# Nanobody substitutions against a DUF2795 domain-containing protein

Target, a DUF2795 domain-containing protein from Micromonosporaceae: MTDPAVRQDLDDLLDDIYHGQERISQAEIQRRAVAAELPAELLTRISALPEGEYAMDEAADLLGGSGV

Starting nanobody (both chains numbered sequentially): EVQLVESGGGQVETGGSLRLSCQASGSIVDLNELAWFRQRPGKEREFVATIQLGIGQITYGSSVKGRFTISRDNAKSTVYLQMNSLKPEDTAVYYCYAWKPDSDSWGQGTQVTVSS

The two are predicted to dock like this:
């Protein structure tokens, strides 16, 4: 279950980094999340993603933890 | 450390089907997550499907949803990827991935080629 405030931070990050791009690498997501000083819970989840590229909705699903 | 071996790749015509298998060394019930990724020619490795073993949650990549199905057989320590309605764009090396705390493993990959 994802804290609503943490989920909002995730949504804001994803909206920012996926502007104009369909797929973003785990490394880039992590770099942007660190720069944006996202909560440690999210940084841990992002670091656990396998290296590879993710579409915005895929990242939202995998990092959101709810399986909406 | 878990060792993973993929199999089931090959050449198939557009619209065809293939089933990939990923055999894990040891029991997969101790793993937190099993997943499939692929690397298309000239592209970076991309997410295909995952199954989180604790809760059984399954997530699919946007481009394969509705066509691919991930499943498992704990008795055989095997994860499957059933690929239906294959397209030339699905041509890639498919990798199995397994994760548990403080350890992750990738397989060597299996080539899937979809001809038009």
């Amino acid at each position: 279950m994802t804290d609503p405030a943490v989920r909002q931070d995730l949504d804001d990050l994803l909206d920012d980094i996926y502007h104009g791009q369909e797929r973003i690498s785990q490394a880039e997501i992590q770099r942007r999340a660190v720069a944006a000083e996202l909560p440690a819970e999210l940084l841990t989840r992002i670091s656990a993603l396998p290296e590879g590229e993710y579409a915005m909705d895929e990242a939202a699903d995998l990092l959101g933890g709810s399986g909406v | 450390e878990v060792q993973l071996v993929e199999s089931g790749g090959g050449q198939v015509e557009t619209g065809g089907s293939l089933r990939l298998s990923c055999q894990a060394s040891g029991s997969i019930v101790d793993l937190n997550e099993l997943a499939w990724f692929r690397q298309r020619p000239g592209k970076e490795r991309e997410f295909v499907a995952t199954i989180q073993l604790g809760i059984g949650q399954i997530t699919y990549g946007s481009s394969v949803k509705g066509r691919f199905t991930i499943s498992r057989d704990n008795a055989k320590s095997t994860v499957y990827l059933q690929m239906n309605s294959l397209k030339p764009e699905d041509t890639a090396v498919y990798y199995c991935y397994a994760w548990k705390p403080d350890s992750d493993s990738w397989g060597q990959g299996t080539q899937v080629t979809v001809s038009s």

All structures and outcomes here are computed, not measured, and real binding may differ.

## D30S and Q52L

With D30S in CDR1 and Q52L in CDR2, the binder is predicted to grip the target worse. The substitutions remove a charge and an amide, but neither the starting design nor the mutant is placed reliably on the target, so contacts cannot explain the decline. The starting design remains the current lead.

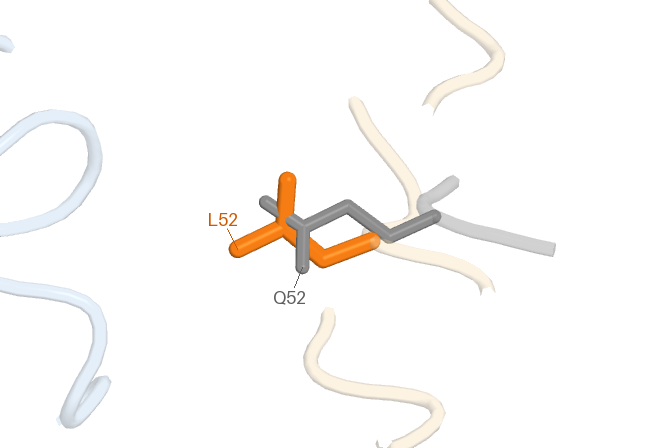
Binder substitution Q52L, with the old side chain gray and the new one orange; target residues, otherwise blue, are too distant to draw. Throughout, dashed lines are the polar contacts of just the one model drawn; the discussion ignores those that don't recur across predictions.

## K100R and D104E

Judged against the current lead, the predicted hold of the CDR3 mutant K100R/D104E is neither firmer nor looser. Both substitutions preserve charge, and the binding mode stays uncertain. Neither is kept.

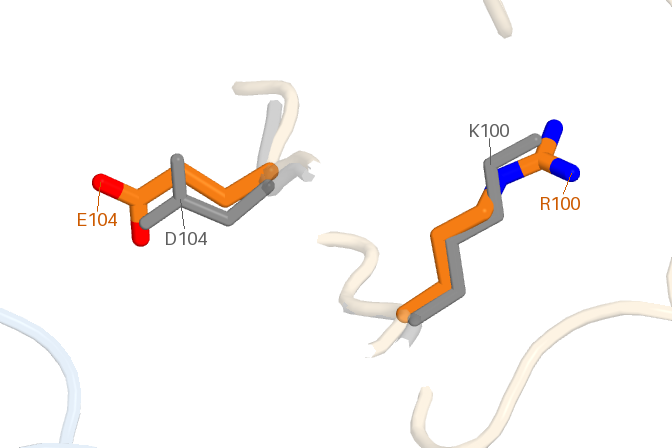
Binder substitutions K100R and D104E, with no target residue near enough to draw.

## Q57S and K100E

The modelled interaction of the Q57S/K100E mutant keeps the strength of the current lead. Shortening a CDR2 side chain and reversing a CDR3 charge still yield no dependable placement, and the lead is unchanged.

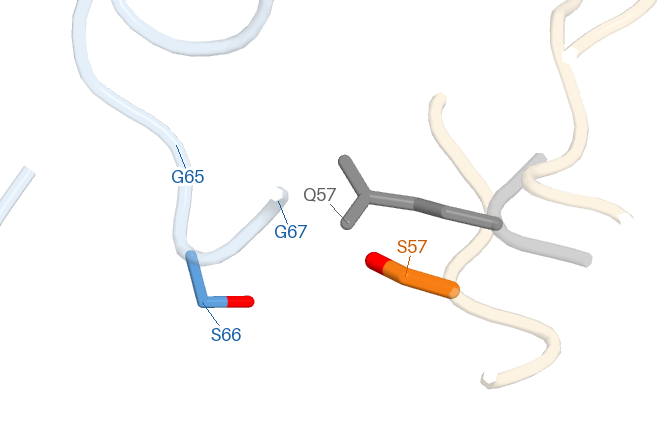
Binder substitution Q57S beside target G65, S66 and G67.

## T59L and W99R

T59L in CDR2 and W99R in CDR3 send predicted binding sharply up. The previously unsettled binder now has a defined position: its L59 packs against D61 and L62 on a target helix, while its R99 grazes target A48.

Leucine offers a nonpolar partner for target L62, and arginine replaces a rigid ring with a flexible, charged chain. Either could contribute, and this mutant cannot separate them. It becomes the current lead.

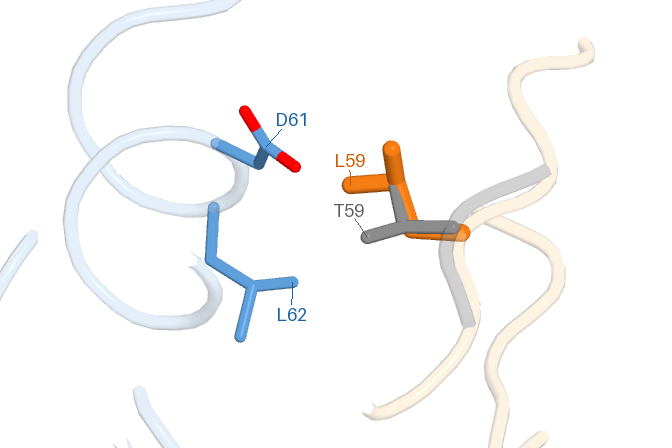
Binder substitution T59L beside target D61 and L62.

## E33F and T50M

With E33F in CDR1 and T50M in CDR2, the binder is expected to grip about the same. Binder E33 only brushes target P50, whereas F33 rests against target P50 and V68. Binder M50 likewise turns threonine's faint contact with target L62 into packing. The added nonpolar contact brings no net benefit, for reasons the contacts do not reveal, and the pair is dropped.

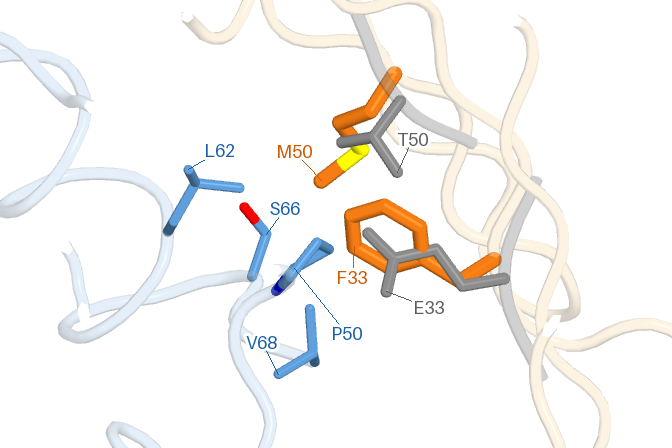
Binder substitutions E33F and T50M with target P50, L62, S66 and V68.

## E33D and R99D

Against the current lead, the predicted hold of the E33D/R99D mutant is far looser. Binder position 33 loses its light touch on target P50, and position 99 its touch on target A48. Aspartate may be too short to reach, and replacing arginine with an acid may be unfavorable against this acidic target. Neither substitution is retained.

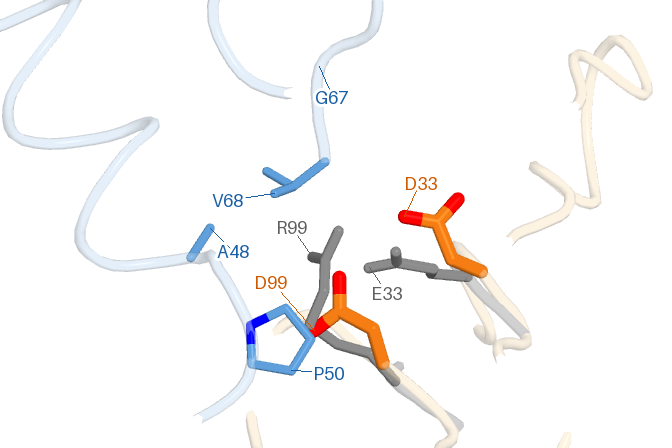
Binder substitutions R99D and E33D with target A48, P50, G67 and V68.

## Q52N and Q57A

The modelled interaction of the CDR2 mutant Q52N/Q57A loses much of the current lead's strength. Binder Q52 and Q57 lightly touch target L62 and S66, respectively, and their shorter replacements make no lasting contact. Reach may matter here, although such faint contacts only partly explain so large a loss. Both glutamines stay.

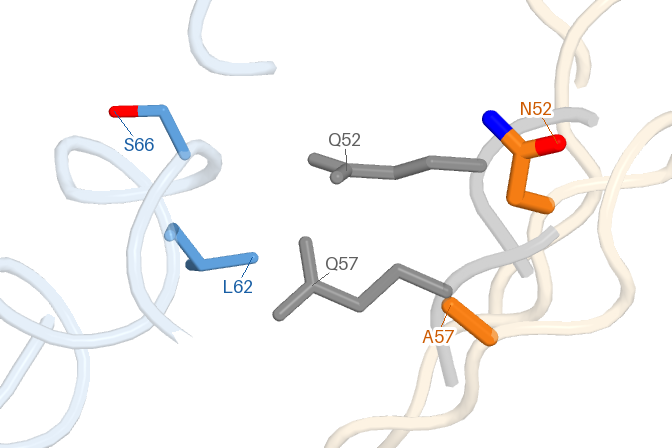
Binder substitutions Q57A and Q52N with target L62 and S66.

## Y97L

Y97L in CDR3 brings predicted binding down. Leucine still packs against target P50, as tyrosine does, and binder R99 now joins it there. The loss therefore probably reflects the quality of the contact: a flat aromatic face suits a proline ring better than a branched aliphatic chain does. Y97 is retained.

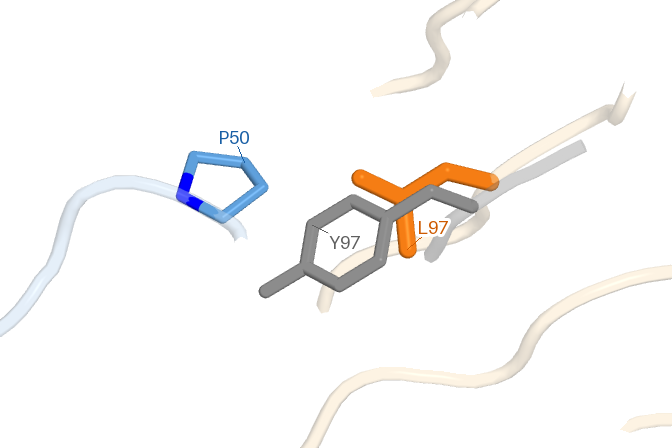
Binder substitution Y97L beside target P50.

## T50I and L59T

With T50I and L59T in CDR2, the binder is predicted to grip better. Binder position 50 trades a marginal contact with target L62 for packing against target P50. The restored T59 lets go of target D61 but still meets L62.

Isoleucine keeps threonine's branching while replacing its hydroxyl with hydrocarbon, which plausibly suits the proline, though the pair shares the credit. Leucine at binder position 59 is evidently dispensable in this setting. The mutant becomes the current lead, carrying T50I and W99R.

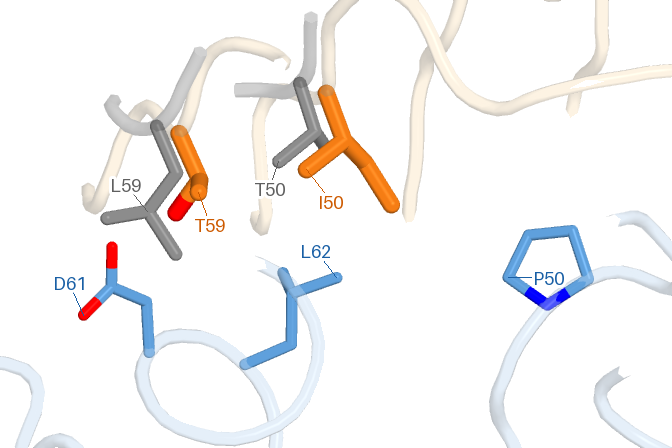
Binder substitutions L59T and T50I with target P50, D61 and L62.

## I55N and R99Y

Compared with the current lead, the expected hold of the I55N/R99Y mutant is much looser. Binder position 55, in CDR2, has no stable contact before or after. The lead's R99 packs against target A48 and hydrogen-bonds to its backbone, and tyrosine does neither.

Binder F37 also loses target G52, and binder I50 loses target P50. This wider damage suggests that the ring at position 99 disturbs how the binder sits, though I55N may contribute. Both are discarded.

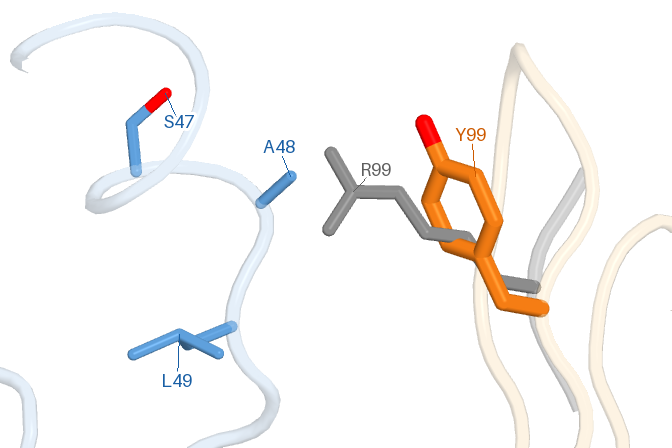
Binder substitution R99Y near target S47, A48 and L49.

## Y97L and R99G

The predicted interaction of the Y97L/R99G mutant loses a great deal of strength against the current lead. Binder L97 still meets target P50, but glycine has no side chain to replace arginine's packing and hydrogen bond at target A48. The binder shifts, and its I50 leaves target P50. Since Y97L alone was unfavorable in the previous lead, both substitutions may share the blame. The lead stands.

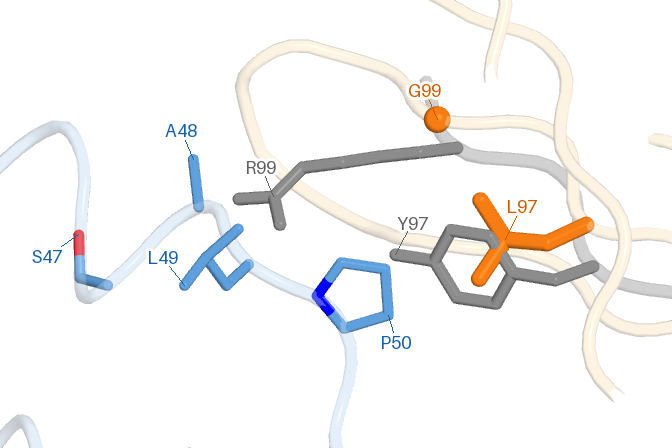
Binder substitutions R99G and Y97L with target S47, A48, L49 and P50.

## I28L

I28L in CDR1 leaves computed binding flat. Neither isomer engages the target consistently, so the change in branching probably has little to act on. It is not carried forward.

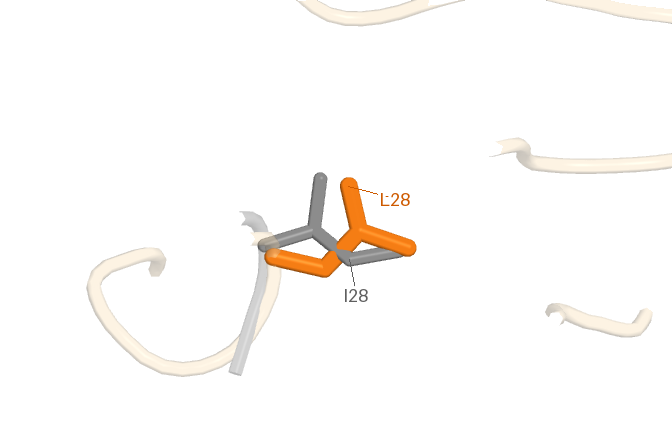
Binder substitution I28L, with no target residue close enough to draw.

## E33D and I55H

With E33D and I55H, the binder is expected to grip about as well as the current lead. Binder E33 skims target A48 and P50, while D33 skims only A48. Binder H55 packs against target V68, a contact that isoleucine lacks.

These changes may offset each other, or both may be minor. The tolerance of D33 here hints that R99D was the costlier half of the earlier E33D/R99D pair. The lead is unchanged.

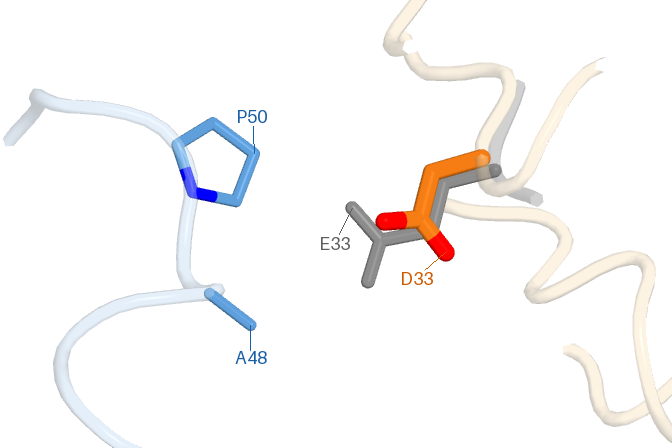
Binder substitution E33D beside target A48 and P50.

## I55T and K100E

Judged against the current lead, the modelled hold of the I55T/K100E mutant is neither firmer nor looser. Neither binder position contacts the target steadily, before or after, which may explain why even a charge reversal is tolerated. Binder R99 stops packing against target A48 at no evident cost. The pair is set aside.

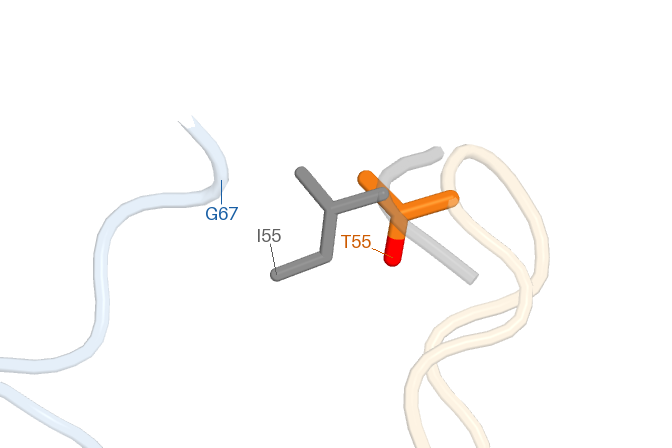
Binder substitution I55T near target G67.

## T59N

The predicted interaction of the T59N mutant keeps the strength of the current lead. Asparagine meets target L62 just as threonine does. Binder R99 loses both its packing and its hydrogen bond at target A48, so those contacts alone are unlikely to explain the steep declines in mutants that replace it. T59 stays.

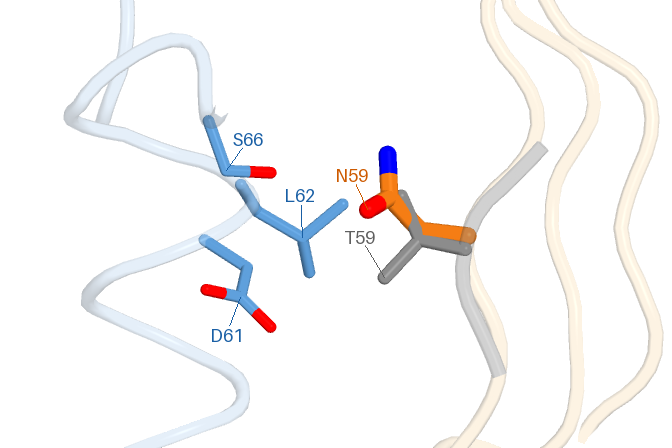
Binder substitution T59N with target D61, L62 and S66.

## E33F

E33F on its own sends predicted binding far above the current lead. In place of glutamate's glancing contacts with target A48 and P50, phenylalanine packs against target P50 and V68. Binder I50 switches from target P50 to V68, binder Q52 also meets V68, and binder R99 no longer packs against target A48.

An aromatic ring plausibly suits these nonpolar loop residues better than a carboxylate, which is costly to strip of water. The same substitution gave no net gain alongside M50 and L59, so its value appears to depend on its neighbors. It is kept.

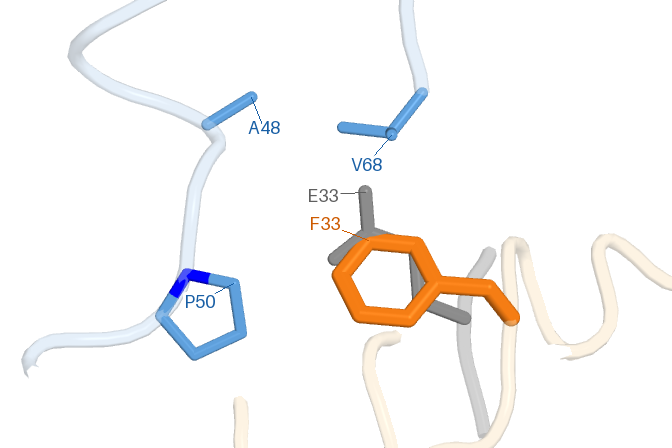
Binder substitution E33F with target A48, P50 and V68.

## The final design

The best design carries E33F, T50I and W99R. It is predicted to bind far better than the starting nanobody, with a confidently modelled interface.

Final sequence: EVQLVESGGGQVETGGSLRLSCQASGSIVDLNFLAWFRQRPGKEREFVAIIQLGIGQITYGSSVKGRFTISRDNAKSTVYLQMNSLKPEDTAVYYCYARKPDSDSWGQGTQVTVSS

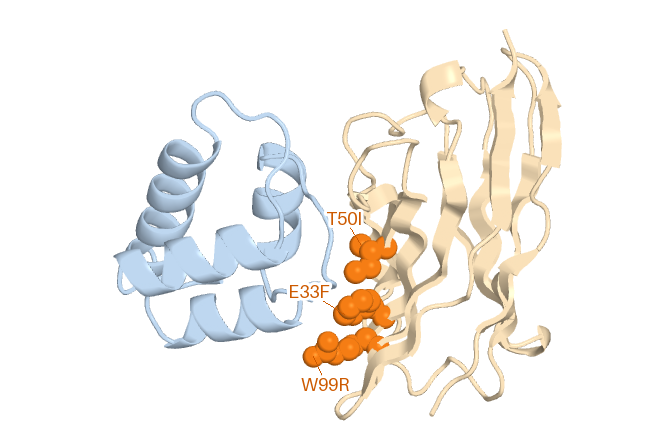
The final complex, with the target pale blue, the binder pale orange and side chains that differ from the start as orange spheres.

## What this target wants from a binder

The predictions favor aromatic side chains around target P50, supplied by binder F33 and Y97 and by framework residues F37 and W106. Next to them, binder F33, I50 and Q52 cover target V68. Binder position 59 meets target L62 and accepts threonine or asparagine about equally.

The framework carries much of the remaining modelled interface, although no mutant tests it. Binder F37 also contacts target G52 and Y54, and binder F47 lies against target Y54, E58 and L62. The backbones of binder R45 and F47 hydrogen-bond to that of target E53, against which binder E44 packs. Binder S62 hydrogen-bonds with target D57 and E58. Binder E46 forms a salt bridge with target R23, though binder R40 brings a like charge close to it.

The predictions also favor keeping arginine at binder position 99, with the caveat that it changes only in paired substitutions and is not among the final interface contacts. They argue against leucine at binder position 97, against shortening Q52 and Q57 together, and against the pairs that put aspartate, tyrosine or glycine at 99. The substitutions tried at binder positions 28 and 100 bring no predicted gain, and added nonpolar bulk appears to help only where the neighboring side chains suit it.